# Reading a nanobody interface with ribosomal protein bS20

The starting design is a 124-residue nanobody (VHH) modelled against a helical surface of small ribosomal subunit protein bS20 from Bdellovibrionales. All structures and binding effects here are predictions, not experimental observations.

Target sequence: MANHKSSVKRTRQTIKKQARNHVHKKEVGTFEKKLRAAISEKASDTALSLLKVFSKKINTAAQKGLFHQNKVARKVSRLAKQVNSLS

Starting nanobody: EVQLVESGGGLVRAGGSLRLSCAASLRTSDFDIIGFGWFRQDPGKEREFVAAIGWMTGRTSYPDSVKGRFTISKDNARNAVYLQMNNLKPEDTAVYYCAVRVLDERLIEFLLYWGQGTQVTVSS

Modelled complex:
Amino acid sequence: MANHKSSVKRTRQTIKKQARNHVHKKEVGTFEKKLRAAISEKASDTALSLLKVFSKKINTAAQKGLFHQNKVARKVSRLAKQVNSLS
Amino acid sequence: EVQLVESGGGLVRAGGSLRLSCAASLRTSDFDIIGFGWFRQDPGKEREFVAAIGWMTGRTSYPDSVKGRFTISKDNARNAVYLQMNNLKPEDTAVYYCAVRVLDERLIEFLLYWGQGTQVTVSS
């Protein structure tokens, strides 16, 4: 059997990282939801503010490996086009 | 928390002009300004919308009662807005309030903050 003390330490560290990553992913998801709602309501200044924060949050998460960077870039680009069309 | 400091009120004769200023002080970087507005209130009445400006778009809005006489403008670097009031009438007499709408990035909530008000008095 593996060293129990060493295995417990690795399990605890993994749980802490997964919890932190879950918080970051949930935060990104919440901003995306609000951004899509602001776009639907055609609230231009609200949507622009949310796009700015969403882009910052999702790009930071991508740098930490939580999202694929190419998929992040495409999502940000698509949402930015939708926000810009509100003007 | 956001604090608003208004200035520029006073006494002016009908037909005259005043320029109100409002600066927002942001205590943390967790707030994103969405827009500013000016409101006014006569004694014993509800606050009346006067002007608004979108912080990123620069779009302005005015009710018919002030359209063509009042102009809202902004200075993003100073977190400030201004209300230029021309051709003032006795009916414009009121306490004028600045308001700012922000996004709290931490709570992911929209909040509205008000200034303390500045008196504008237009004499006949």

Numbering is sequential along each chain rather than by an antibody scheme. CDR1 meets the target's Asp45, Ser49 and Lys52, while CDR2 gathers around its Asp45 and Leu48. CDR3 covers target residues Thr30, Phe31, Lys34, Thr46, Leu50, Val53 and Lys56.

Each variant is compared with the template, the best design so far, which begins as the starting nanobody. Mutated residues always belong to the nanobody, and the partners they touch belong to the target.

## Contacts across the three loops

Asp32 in CDR1 hydrogen-bonds to Ser49 and forms a salt bridge with Lys52. What follows from changing aspartate 32 to serine?

Result: Predicted affinity is essentially unchanged, and the template stays. Serine only grazes Ser49 and Val53, so the aspartate's polar bonds seem to add little, perhaps because water competes for them.

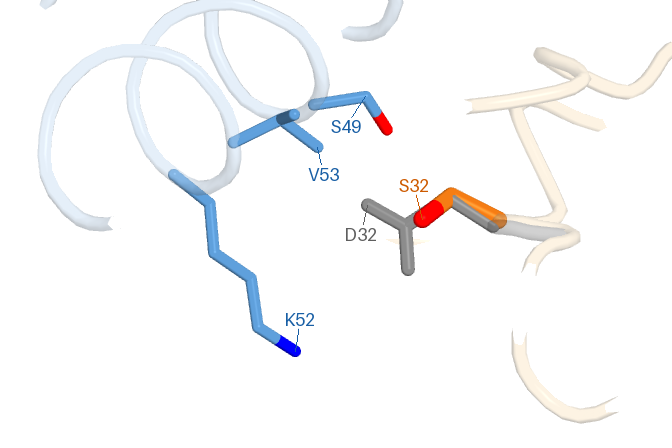
Aspartate 32 to serine near target Ser49, Lys52 and Val53, with the old side chain gray, the new one orange and target residues blue. These views use one predicted model apiece and draw its polar contacts as dashes; the description keeps to bonds found in a majority of the models.

Ile108 in CDR3 rests against Thr30, Phe31 and Lys34. How does isoleucine 108 to proline fare?

Result: The variant ranks about level and is not carried forward. Proline reaches the same partners, suggesting that a compact nonpolar ring can also cover this patch.

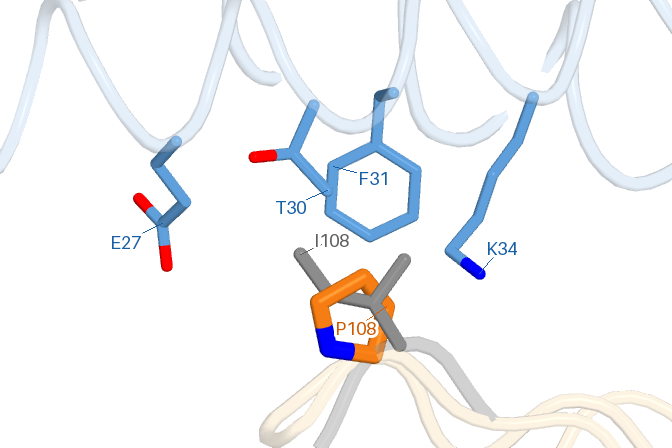
Isoleucine 108 to proline beside target Glu27, Thr30, Phe31 and Lys34.

Leu103 in CDR3 lies against Leu50. What does leucine 103 to alanine do?

Result: This mutation is expected to reduce affinity sharply, so leucine stays. No reliable binding pose emerges, probably because a methyl group cannot fill the hydrophobic space leucine occupies.

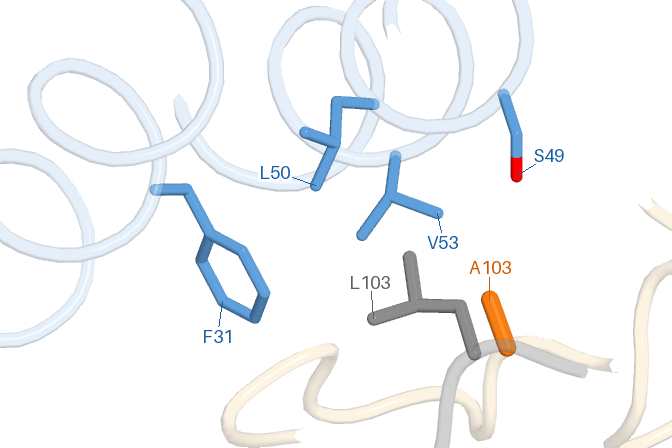
Leucine 103 to alanine near target Phe31, Ser49, Leu50 and Val53.

In CDR2, Gly54 brushes Asp45, and the backbone of Trp55 hydrogen-bonds to it. What if glycine 54 to valine is combined with tryptophan 55 to serine?

Result: The calculation strongly disfavors the pair, and neither is kept. The binding pose is uncertain. Valine might crowd the loop, or losing the large ring might reshape it, but the effects cannot be separated.

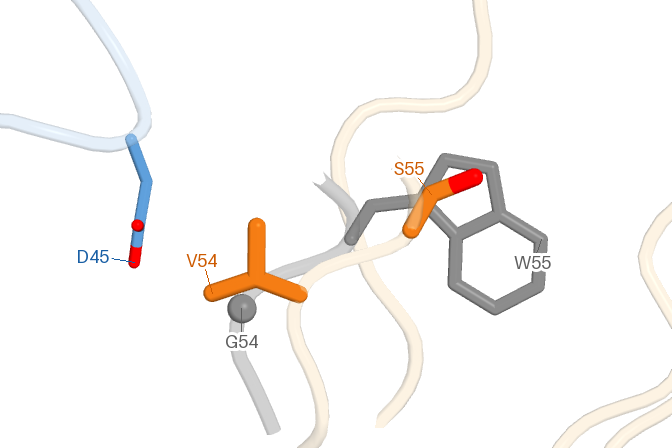
Glycine 54 to valine and tryptophan 55 to serine near target Asp45.

Asp32 still bonds to Ser49 and Lys52. What happens with aspartate 32 to glycine?

Result: The ranking hardly moves, leaving the template in place. Glycine just skims Ser49, further evidence that the aspartate side chain is dispensable in the model.

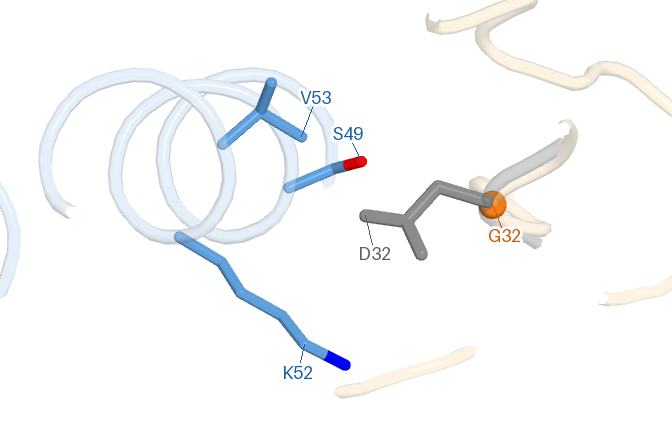
Aspartate 32 to glycine near target Ser49, Lys52 and Val53.

## Around the target's Asp45

Ile34 in CDR1 leans on Asp45, while Glu105 in CDR3 touches Val53 and pairs with Lys56. How do isoleucine 34 to asparagine and glutamate 105 to phenylalanine fare together?

Result: The modelled interaction is about as strong as before, and the pair is not adopted. Asn34 hydrogen-bonds to the Asp45 backbone, and Phe105 keeps the Val53 contact without the salt bridge.

Elsewhere, the nanobody's Trp55 and Met56 lose their backbone bonds to Asp45. Its Ile108 backbone and Glu109 gain a hydrogen bond and a salt bridge, respectively, to Lys34, and its Phe110 reaches Ser49. These gains and losses may cancel.

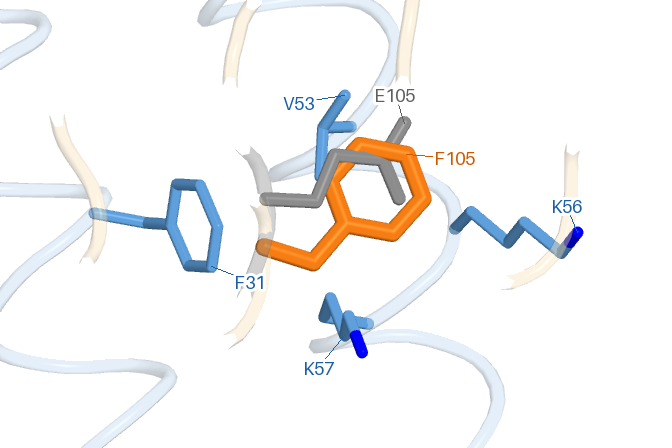
Glutamate 105 to phenylalanine near target Phe31, Val53, Lys56 and Lys57.

Ile34 contacts Asp45, and Ile108 covers Thr30, Phe31 and Lys34. What comes of isoleucine 34 to histidine with isoleucine 108 to lysine?

Result: The variant ranks far worse and is set aside. It has no dependable pose. Histidine may fit poorly, or the new lysine may be repelled by the target's Lys34, but neither mutation is isolated.

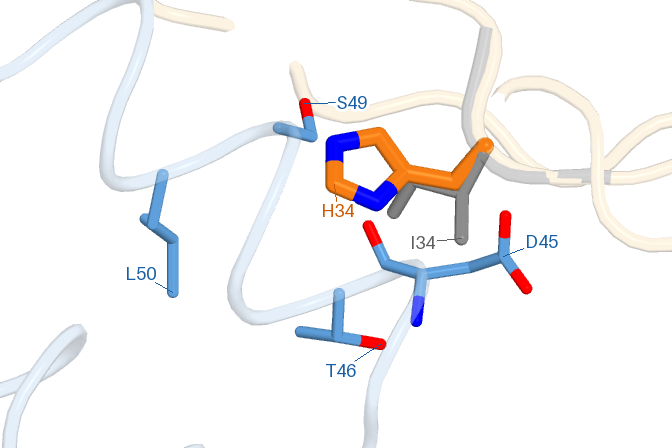
Isoleucine 34 to histidine, overlaid on the earlier design's pose, near target Asp45, Thr46, Ser49 and Leu50.

Ile34 sits against the negatively charged Asp45. What is the effect of isoleucine 34 to arginine?

Result: A large drop in affinity is predicted, so isoleucine remains. The model cannot place the nanobody with confidence. Despite its complementary charge, arginine may be too long for this space.

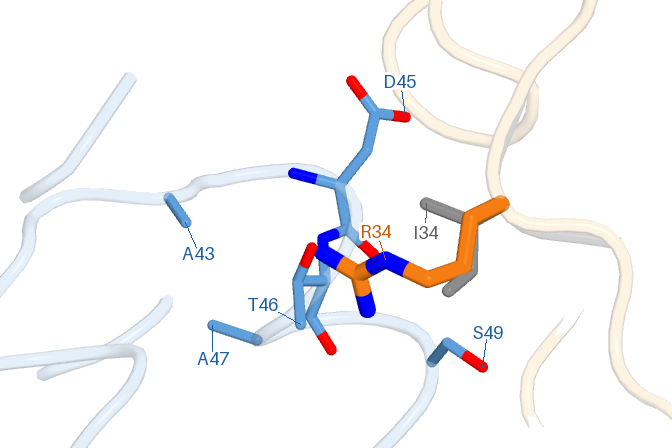
Isoleucine 34 to arginine, overlaid on the earlier design's pose, near target Ala43, Asp45, Thr46, Ala47 and Ser49.

At that same Asp45 contact, how does isoleucine 34 to methionine compare?

Result: The modelled interaction gets weaker, though less drastically, and the template stays. The pose is again uncertain. With asparagine tolerated in a pair, compact size seems more important here than hydrophobicity.

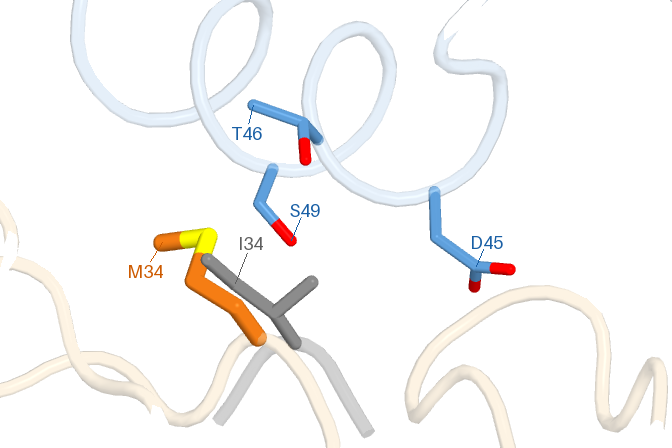
Isoleucine 34 to methionine near target Asp45, Thr46 and Ser49.

Gly54 makes only glancing contact with Asp45. What does glycine 54 to arginine bring?

Result: It is heavily disfavored by the calculation and is dropped. No trustworthy pose is found. Together with the valine-containing variant, this suggests that the loop needs glycine's small size or backbone freedom.

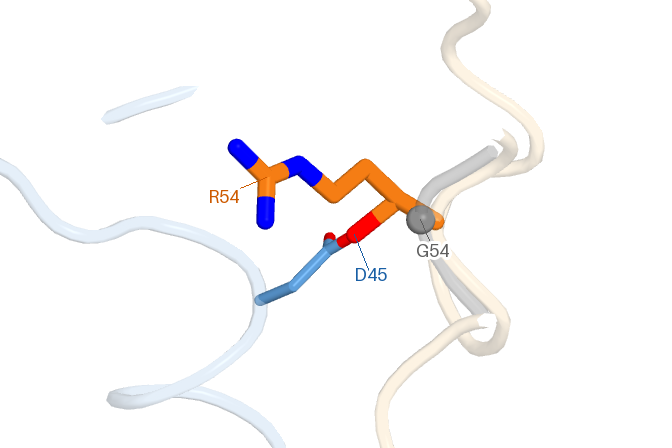
Glycine 54 to arginine near target Asp45.

## The target helix from Ser49 to Lys57

Asp32 bonds to Ser49 and Lys52, and Leu103 touches Leu50. What follows from aspartate 32 to glutamate with leucine 103 to isoleucine?

Result: The pair is expected to enhance affinity and becomes the template. Glu32 keeps the Lys52 salt bridge and trades the Ser49 hydrogen bond for packing along Ser49, Lys52 and Val53. Ile103 contacts both Ser49 and Leu50.

The nanobody's Ile33 backbone also bonds to Ser49, and its Glu105 gains a salt bridge with Lys57. Longer reach and different branching may seat the loops more snugly, though neither mutation can be credited alone.

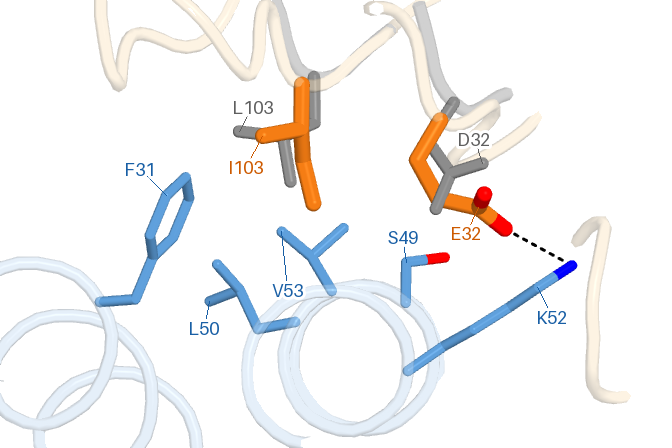
Leucine 103 to isoleucine and aspartate 32 to glutamate near target Phe31, Ser49, Leu50, Lys52 and Val53.

Glu105 now touches Val53 and pairs with Lys56 and Lys57. How does glutamate 105 to leucine fare?

Result: The modelled interaction becomes much weaker, so glutamate is retained. Leucine contacts Phe31 and Val53 but cannot form salt bridges. The nanobody's Glu32 and Ile33 lose hold of Ser49, and its Ile108 loses a contact with Glu27.

Charge pairing probably steadies this template. Phenylalanine was tolerated earlier, but alongside another mutation and before the Lys57 bridge appeared.

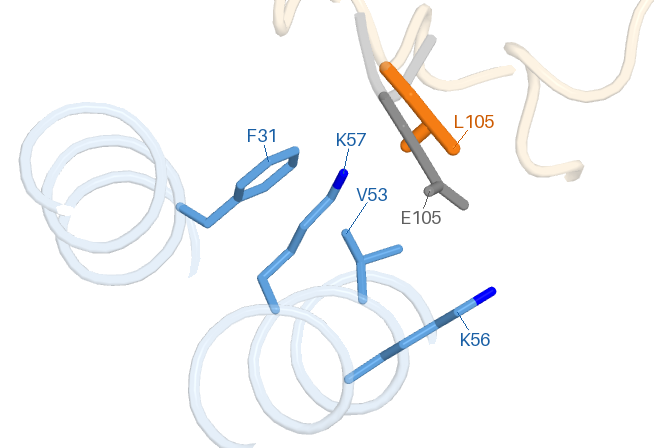
Glutamate 105 to leucine near target Phe31, Val53, Lys56 and Lys57.

Ile103 rests on Ser49 and Leu50, and Ile108 on Glu27, Thr30, Phe31 and Lys34. What about isoleucine 103 to lysine with isoleucine 108 to valine?

Result: This combination ranks much worse and is not kept. Its pose is unreliable. Burying a charge against Leu50 is a plausible cause, although the smaller valine could contribute.

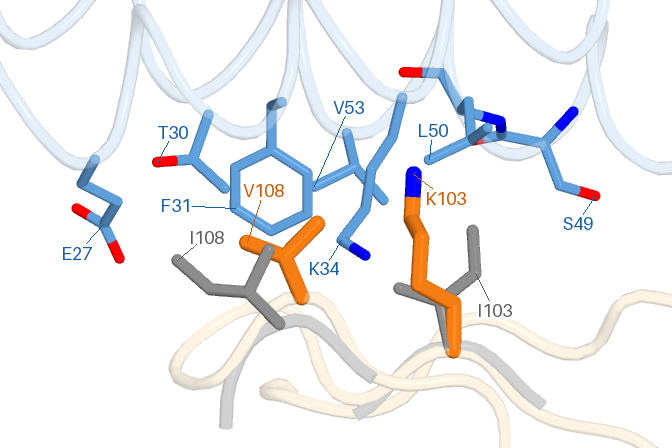
Isoleucine 108 to valine and isoleucine 103 to lysine, overlaid on the earlier design's pose, near target Glu27, Thr30, Phe31, Lys34, Ser49, Leu50 and Val53.

## Around the target's Leu48 and Leu50

Met56 in CDR2 lies against Leu48. What does methionine 56 to leucine do?

Result: The calculation favors it, and it joins the template. Leucine keeps the Leu48 contact, while the nanobody's Thr57 loses its backbone bond to Asp45. The contacts do not explain the gain, though a less flexible side chain may cost less to immobilize.

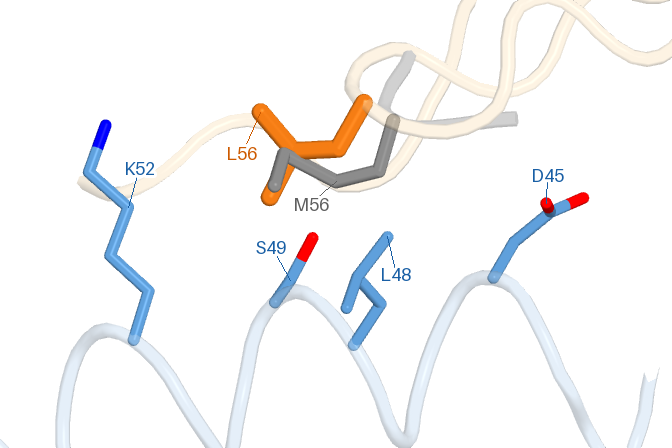
Methionine 56 to leucine near target Asp45, Leu48, Ser49 and Lys52.

Thr57 in CDR2 still hydrogen-bonds to Asp45 through its side chain. How does threonine 57 to serine compare?

Result: Predicted affinity rises, and this variant becomes the template. Serine makes the same bond, so the contacts offer no clear reason. Removing the methyl group may let the hydroxyl settle more easily.

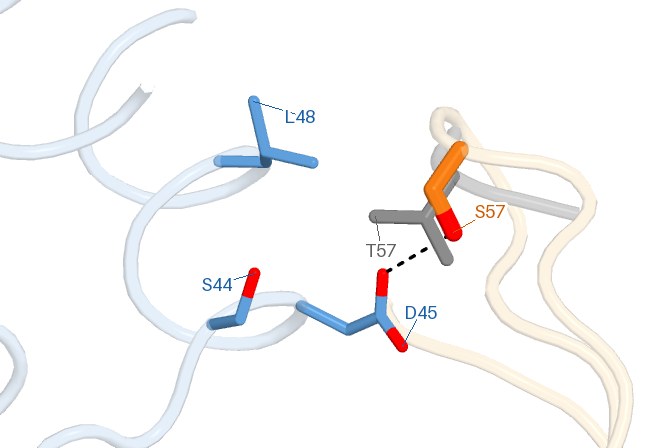
Threonine 57 to serine near target Ser44, Asp45 and Leu48.

Ile103 sits against Ser49 and Leu50. What happens with isoleucine 103 to phenylalanine?

Result: A steep loss of affinity is expected, and isoleucine stays. The ring touches Phe31, Leu50 and Val53 but gives up Ser49. Given the alanine result, this site appears to suit a medium-sized aliphatic group.

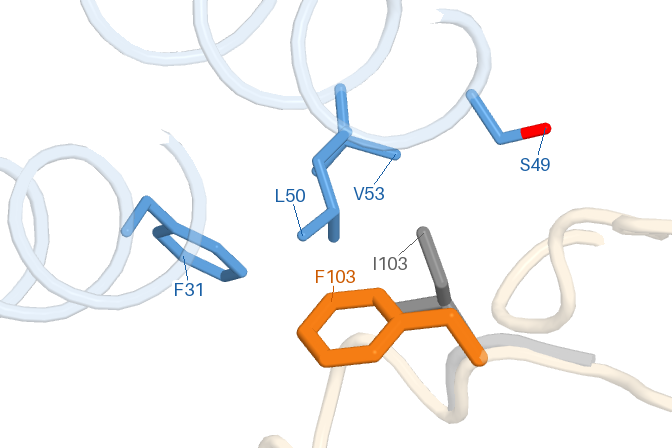
Isoleucine 103 to phenylalanine near target Phe31, Ser49, Leu50 and Val53.

## What the target wants from a binder

The best design carries aspartate 32 to glutamate, methionine 56 to leucine, threonine 57 to serine and leucine 103 to isoleucine. It ranks far better than the start, with a confidently predicted interface.

Final nanobody: EVQLVESGGGLVRAGGSLRLSCAASLRTSDFEIIGFGWFRQDPGKEREFVAAIGWLSGRTSYPDSVKGRFTISKDNARNAVYLQMNNLKPEDTAVYYCAVRVIDERLIEFLLYWGQGTQVTVSS

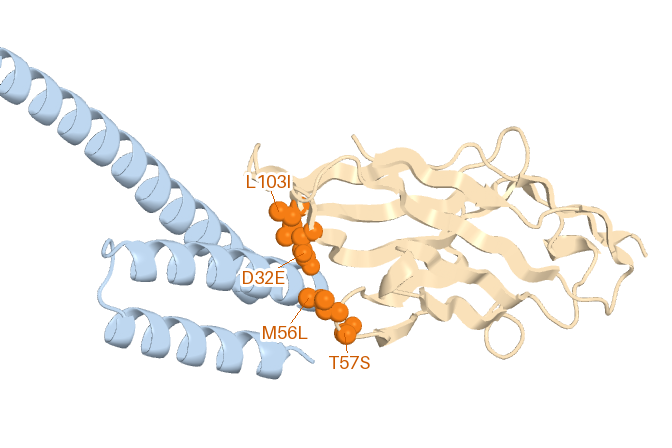
The final complex, with the target pale blue, the nanobody pale orange and side chains that differ from the start shown as orange spheres.

The predictions favor a closely fitted nonpolar center in CDR3. That means isoleucine or leucine at 103 against the target's Leu50, and isoleucine or proline at 108 against its Phe31 patch. The nanobody's Phe110, never varied, covers Thr46 and Leu50.

Around that center, the calculations favor Glu105 facing the target's Lys56 and Lys57, Leu56 against its Leu48 and Lys52, and the small hydroxyl of Ser57 at its Asp45. Position 32 is permissive, with glutamate favored in combination with Ile103, a pairing that also brings the Ile33 backbone to the target's Ser49.

They disfavor alanine or phenylalanine at 103, leucine in place of Glu105, long side chains at 34 and replacement of Gly54. Every variant that adds lysine or arginine ranks far worse, even beside the target's Asp45, so an opposite charge nearby appears to be no substitute for fit.